# Designing a nanobody against a Propionibacterium freudenreichii protein

The target is the Halobacterial output domain-containing protein of Propionibacterium freudenreichii, or possibly one domain of it: MNTNTFSTRGQAIASITDAIEAGGAVTDAAAEYDLDAIANELVTLHSEETPEGATIFSSFCFSIDADEDTFWATAEAHELTSS

The starting binder is a nanobody (VHH): QWQLVESGGGLVQAGGSLRLSCTASGFTFEYAITAWYRQTAGNEREWVAFIYNPKNAQYAKSVKGRFTISRDNAKNTVYLQMNSLKPEDTAVYYCATFEDAEDKYELKEYWGQGTPVTVSS

The two are predicted to dock like this:
């Protein structure tokens, strides 16, 4: 199963949310982390091309290519200050 | 209300350079894909380049090495620097943005009116 590519930015952010919450220590990733900032650093955009090299019009995919150490370093850098 | 306004097009000799600008009003580019497309008469629009963030810019094969896309989020402006222009680059150039639709399952697209570029031999 390839869960590292997505059709929208919001779907990529949902994947980041799920990864943060998977350990059970954080139940609301959006309350603890600046998810937009994390996505801005980790998400890469690609366009699809035909075998001839022409870009398919309006065909984009978002990917997250960070290893686990990079993922958590980025997340920790964007922890929210809760009140 | 949102708008995309292109500028910088015109007539230039082959081998010359132009810089196109596209400024958004009514919304910001920060998390959107911004792109340039071009279209000649009788043909479909052709993708030229896109930029998502400063480290993520990509180019059509036909323009790679000659064109550079950049974006200034503080000015809500995306640029296309076109060098070593060829007559084949003659087209109407369109600025476009793509952002998540409200339901997050597809992208919504927004287009400028286009700026004509003519490259003479």

Numbering is sequential along each chain and follows no antibody scheme. The site on the target includes the start of a helix at R9, G10 and Q11, helical residues D36, N40 and E41, a strand through V43 to L45, and a loop carrying F57 and F60 that leads to F62. All structures and outcomes here are computed, with nothing measured in the lab.

1. The first variant combines Y52W, N53T and L107Y. In the starting binder, Y52 hydrogen-bonds to target R9 and lies against V43, L45 and F62, N53 grazes target N40 and V43, and L107 rests on target T8, F60 and F62. Taken together, the swaps appear to disfavor binding. No reliable pose emerges, though the larger rings may crowd the surface around target F62.

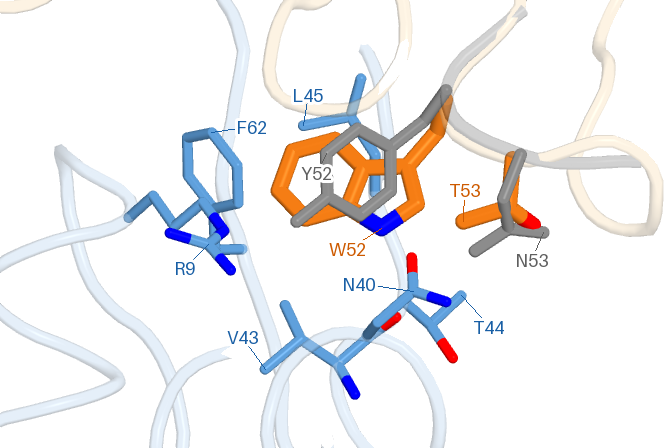
Y52W and N53T overlaid on the earlier pose, with old side chains gray, new ones orange, and target residues, including R9, L45 and F62, blue. Here and below, any dashes link polar atoms that lie close in one sampled model; the description keeps to bonds found in a majority of the models.

2. Next come Q58N, K104G and Y105S. Binder Q58 hydrogen-bonds to the backbone of target L45, the K104 backbone bonds to target T8 and Q11, and Y105 brushes that same region. Adding these swaps should leave binding about the same, and they are not kept. N58 loses its bond, while G104 retains both of its own, as main-chain bonds need no side chain.

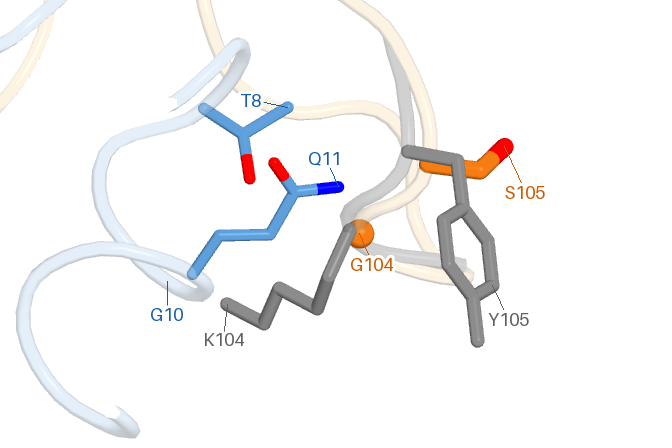
K104G and Y105S beside target T8, G10 and Q11.

3. This variant carries Y31L, F50G, Y52H and N56L. Binder Y31 leans on target R9 and D36, F50 covers target L45 to S47 and F60, and Y52 and N56 bond to target R9 and the L45 backbone, respectively. With these in place, predicted engagement is worse than for the running best. The pose is uncertain, but removing the ring at 50 plausibly leaves a hydrophobic gap.

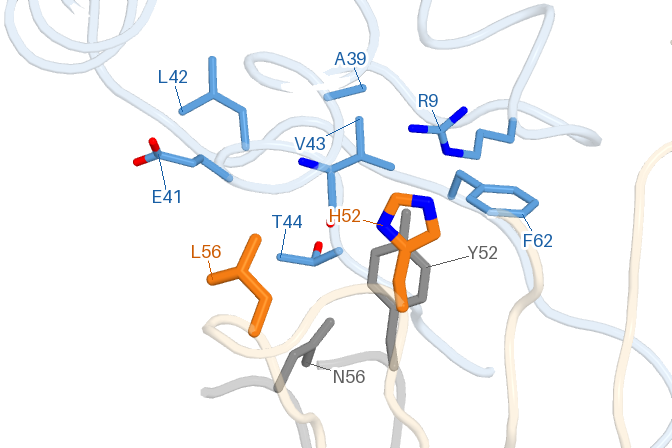
Y52H and N56L near target R9, V43, T44 and F62.

4. Here the swaps are F50Y, Y52L, K55R and Y105S. Binder F50 and Y52 flank target L45, K55 has no steady partner, and Y105 skims target S7, T8 and Q11. As a set, they appear to favor binding, and this becomes the running best. Y50 hydrogen-bonds to target S47, L52 sits on target L45 and F62, and R55 reaches the target backbone at N40, E41 and V43. Binder N56 gains a bond to the target V43 backbone as Q58 loses its bond. The smaller leucine may let CDR2 settle against the strand, though no swap is isolated.

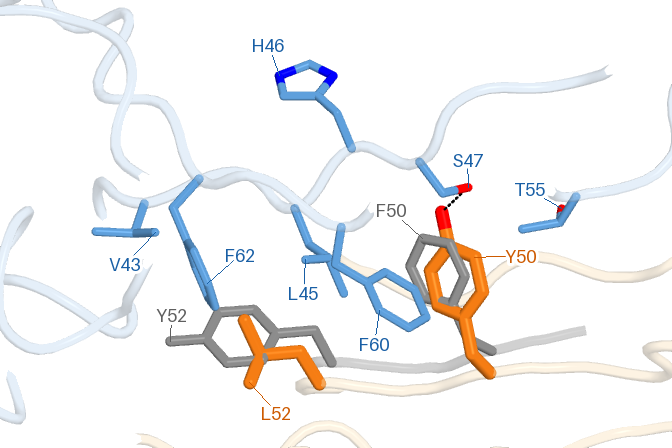
F50Y and Y52L with target L45, S47, F60 and F62.

5. I33L, Y50K, R55L and E109D follow. Binder I33 contacts target L45, F60 and F62, Y50 and R55 make the bonds just described, and E109 grazes target F57. These swaps should make binding much weaker. No dependable pose results, but lysine would put a charge on a hydrophobic patch, and leucine cannot replace arginine's hydrogen bonds.

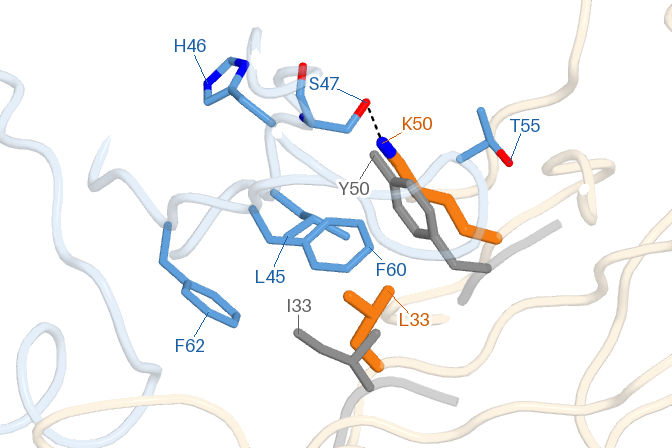
Y50K and I33L near target L45, S47, F60 and F62.

6. P54E, A57I and Q58D change CDR2 residues with no steady target contact. With them, the target is predicted to be engaged better, and all are carried forward. The new side chains also find no partner, while binder Y50 loses its bond to target S47 and R55 loses those to target N40 and E41. The contacts do not explain the gain.

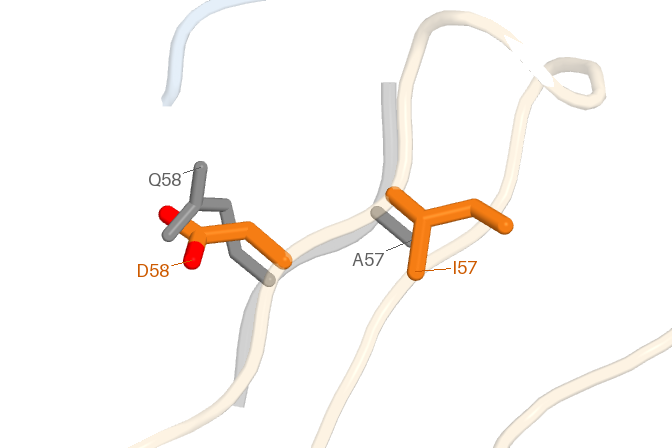
Q58D and A57I, with no target residue close enough to draw.

7. N56Q and D100E each add one methylene. Binder N56 bonds to the target backbone at V43 and L45, and D100 does so at R9 and G10. Together, the swaps appear to disfavor binding strongly, and the pose is unresolved. Aspartate suits the exposed amides at the start of a helix, and both sets of bonds probably depend on exact reach.

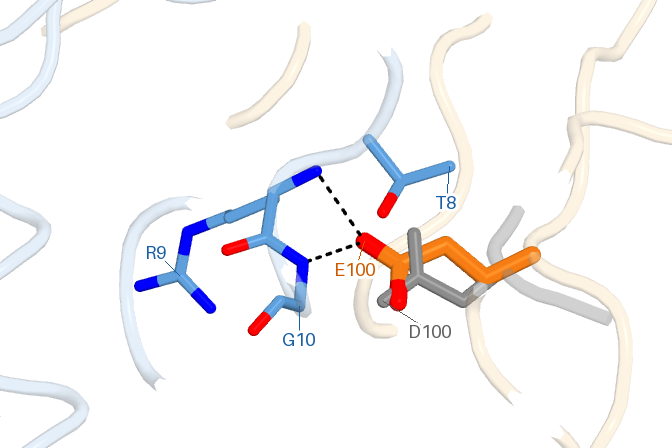
D100E beside target T8, R9 and G10.

8. This variant has I33L, N53T, L107T and E109Y. Binder I33 and L107 both touch target F62, N53 brushes target N40, and E109 now hydrogen-bonds to target S58. Adding the swaps should weaken binding greatly. Without a trustworthy pose, altered packing around F62 and loss of the S58 bond are only candidate causes.

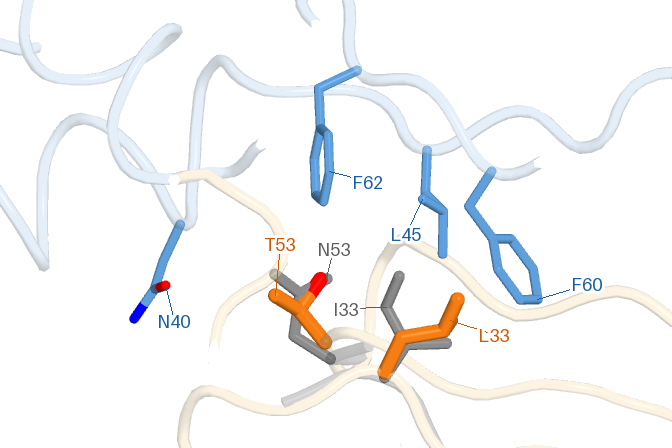
I33L and N53T overlaid on the earlier pose, with target N40, L45, F60 and F62.

9. N56M and D100W replace the binder side chains that bond to the target backbone along the strand and at the helix start. Modelled engagement is far worse than for the running best, with no settled pose. Neither replacement could readily reproduce those bonds, which is the likely cost.

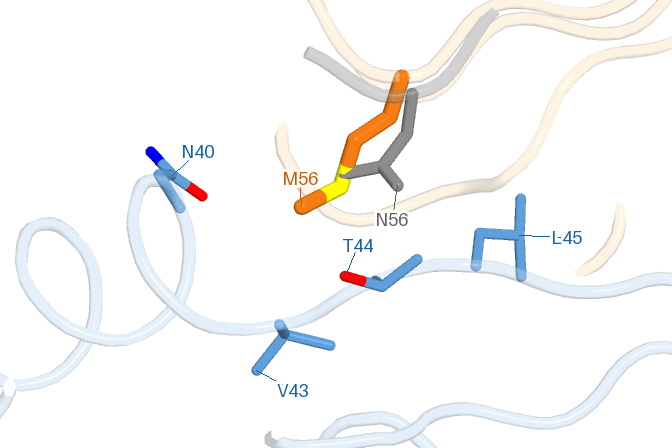
N56M overlaid on the earlier pose, with target V43, T44 and L45.

10. F29I and E106Y sit at the margins: binder F29 has no steady target contact, and E106 only grazes target T8. The pair appears to favor binding and joins the running best. I29 still has no partner and Y106 touches T8 just as lightly, so the contacts offer no explanation.

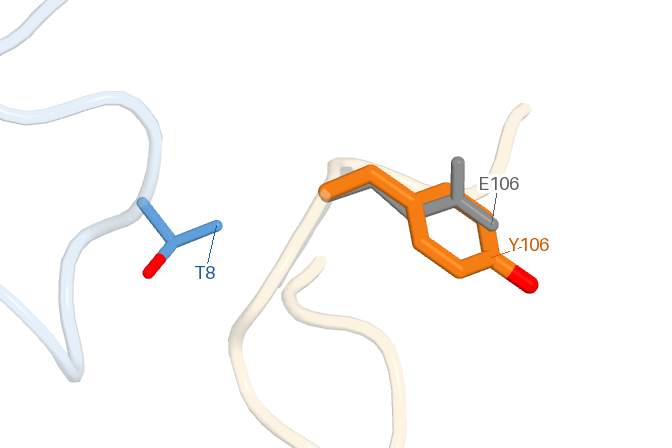
E106Y beside target T8.

11. Next are L52F, R55S and F98K. Binder L52 rests on target L45 and F62, R55 now forms a salt bridge with target E41, and F98 lies against target S58 and F60. The swaps should make binding much weaker. F52 spreads onto target R9 and V43, S55 loses contact, and K98 lies by target F57 and F60. Binder N56 also loses its V43 bond, suggesting that extra bulk and the missing salt bridge loosen CDR2.

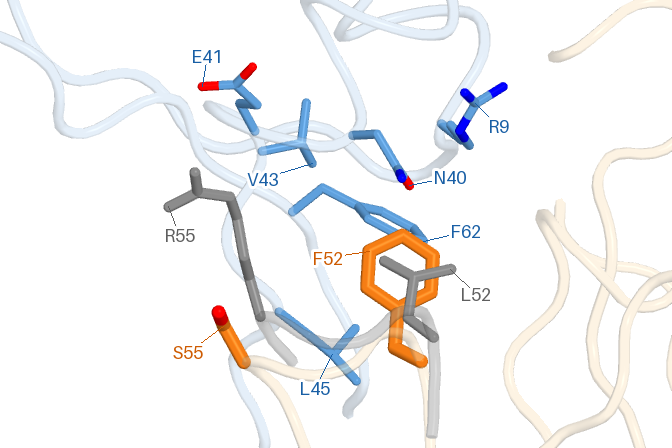
L52F and R55S with target R9, E41, V43, L45 and F62.

12. N56D and Y106Q alter the binder residues that bond to target V43 and L45 and skim target T8. With both in place, predicted engagement is far worse. Q106 still skims T8, but D56 keeps only the L45 bond, and the binder loses its contacts with target S58. Aspartate can accept a hydrogen bond but cannot donate one, so position 56 probably needs both halves of the amide.

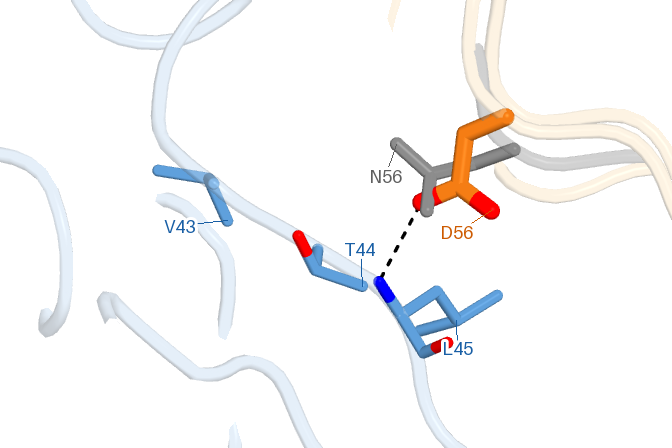
N56D against target V43, T44 and L45.

13. L107I and E109L change CDR3, where L107 sits on target T8 and F62 and E109 bonds to target S58. Together they appear to disfavor binding strongly, leaving no credible pose. Isoleucine's earlier branch may fit poorly, and leucine cannot make the S58 bond.

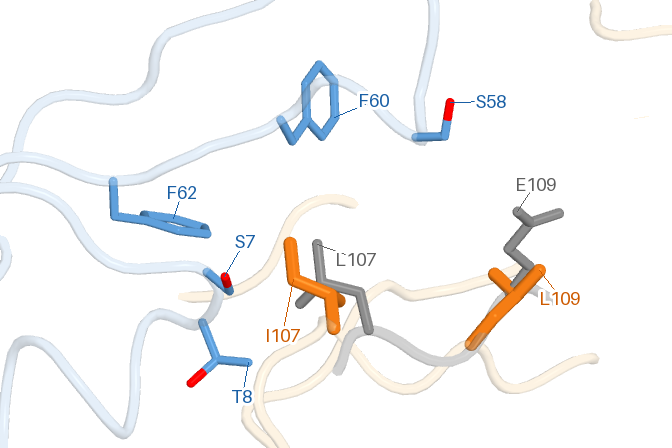
L107I and E109L near target T8, S58, F60 and F62.

14. S105T and Y106W enlarge binder residues that lightly touch the target around T8. Adding them should make little difference to binding, and the running best stays. The light contacts persist, suggesting room at this edge. Binder F98 and E109 both lose target S58, so those contacts seem dispensable.

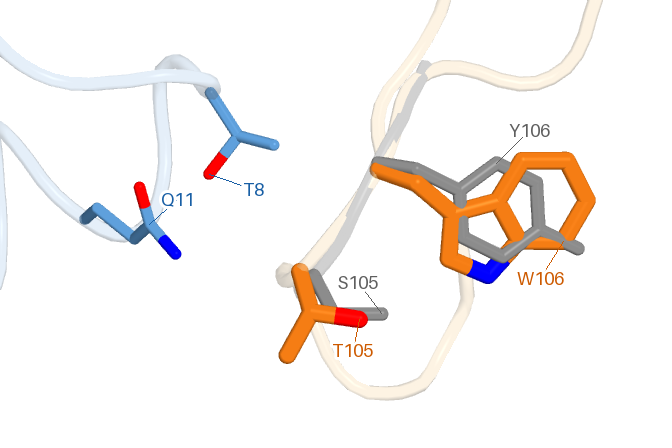
S105T and Y106W beside target T8 and Q11.

15. R55G, N56S and Y106L replace the binder residues that pair with target E41, bond to the target strand and graze target T8. The target is predicted to be engaged far worse than by the running best. No pose is reliable, but glycine cannot form the salt bridge, and serine is probably too short to span V43 and L45.

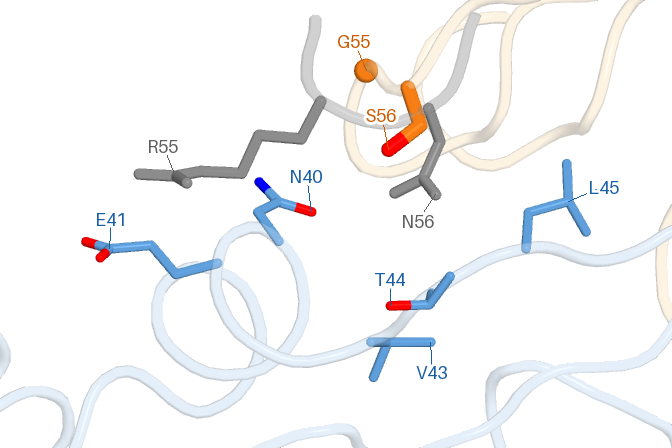
N56S and R55G overlaid on the earlier pose, with target E41, V43 and L45.

16. This variant combines N53E, R55K and F98V. Binder N53 brushes target N40, R55 pairs with target E41, and F98 covers target S58 and F60. The set appears to disfavor binding strongly. E53 gains a salt bridge to target R9, K55 bonds to the target backbone at E41 and V43, and V98 meets target F57 instead of F60. The new charge pair seems unable to offset losing the arginine, the ring, or both.

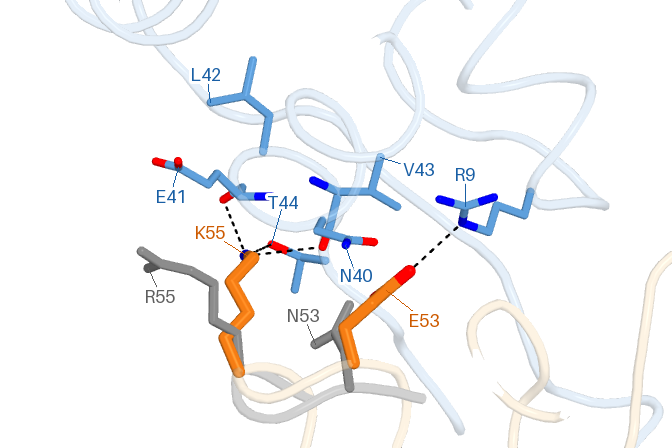
R55K and N53E with target R9, N40, E41 and V43.

17. D100E and K104G both face the helix start, where binder D100 bonds to target R9 and G10 and the K104 backbone bonds to target T8 and Q11. They should make binding much weaker, and the pose is undetermined. Since K104G is tolerated in variant 2, the longer acid at 100 is the likelier cause.

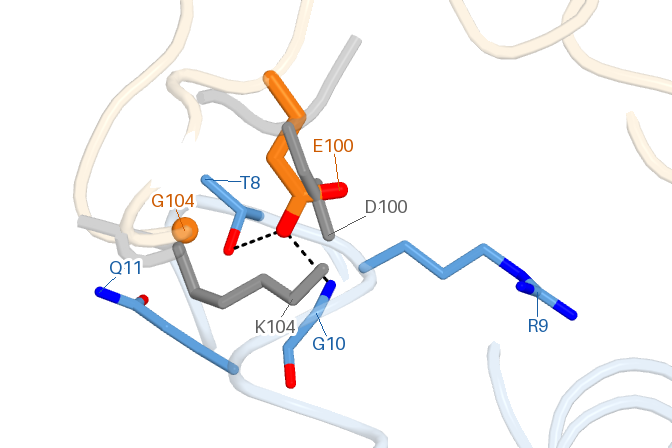
D100E and K104G beside target T8, R9, G10 and Q11.

18. E30R, Y50F, N53D and K104G come together. Binder E30 has no steady partner, Y50 covers target L45 and F60, N53 grazes target N40, and K104 also leans on target G10. With these swaps, modelled engagement is worse. R30 stays free, D53 still grazes N40, F50 keeps the packing and adds target S47, and G104 retains only its backbone bonds. Binder R55 trades its salt bridge for backbone bonds, which may contribute.

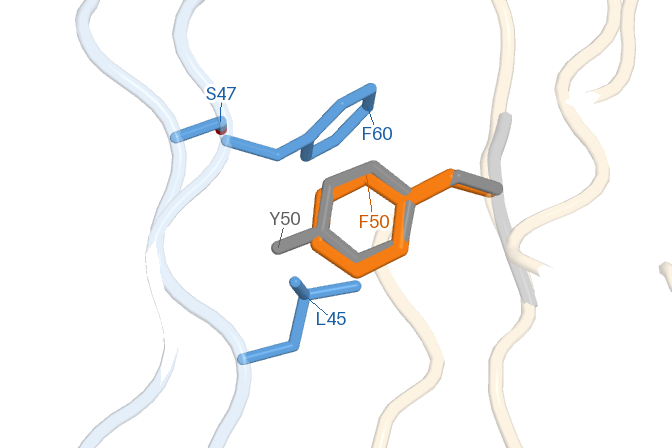
Y50F against target L45, S47 and F60.

19. Y50F, L52F and K104G alter binder residues lying on target L45, F60 and F62 and at the helix start. Taken together, they appear to disfavor binding strongly. F50 adds target T55, F52 again reaches target R9 and V43, and G104 keeps its backbone bonds. The R55 salt bridge goes, and binder D58 approaches the like-charged target E49. As in variant 11, a ring at 52 may displace CDR2.

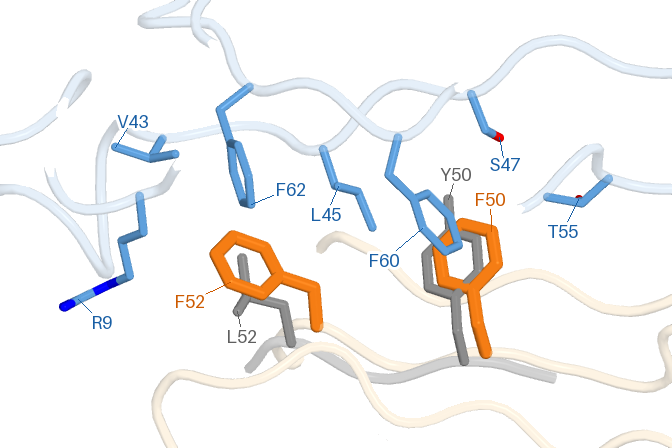
Y50F and L52F with target R9, V43, L45, F60 and F62.

The overall best is variant 10, which carries F29I, F50Y, Y52L, P54E, K55R, A57I, Q58D, Y105S and E106Y. It is predicted to bind far better than the start, although its modelled interface is only moderately certain.

Its sequence is: QWQLVESGGGLVQAGGSLRLSCTASGFTIEYAITAWYRQTAGNEREWVAYILNERNIDYAKSVKGRFTISRDNAKNTVYLQMNSLKPEDTAVYYCATFEDAEDKSYLKEYWGQGTPVTVSS

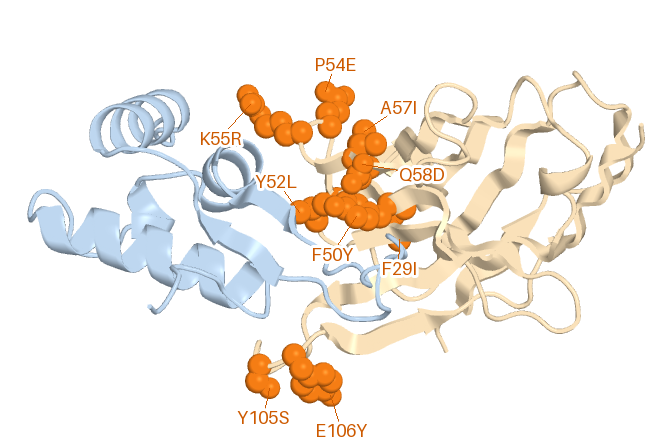
The final complex, with the target pale blue, the binder pale orange, and side chains that differ from the start as orange spheres.

The predictions favor a hydrophobic center with precise polar contacts on either side. Binder I33, Y50, L52, F98 and L107 cover target L45, F60 and F62, with rings at 50 and 98 and aliphatic side chains at the other positions. Framework Y37, R45 and W111 surround target F57, though they are never varied. On one side, binder N56 offers a short amide to the target strand and R55 pairs with target E41. On the other, binder D100 and the main chain at 104 hold the helix start.

Because the swaps always come in groups, preferences at single positions remain inferences. Still, the predictions argue against changing the length or chemistry of binder N56 and D100, replacing R55, putting a ring back at 52, reshaping I33 or L107, or placing charge in the hydrophobic center. They leave the most freedom at peripheral binder positions such as 54, 57, 58, 105 and 106.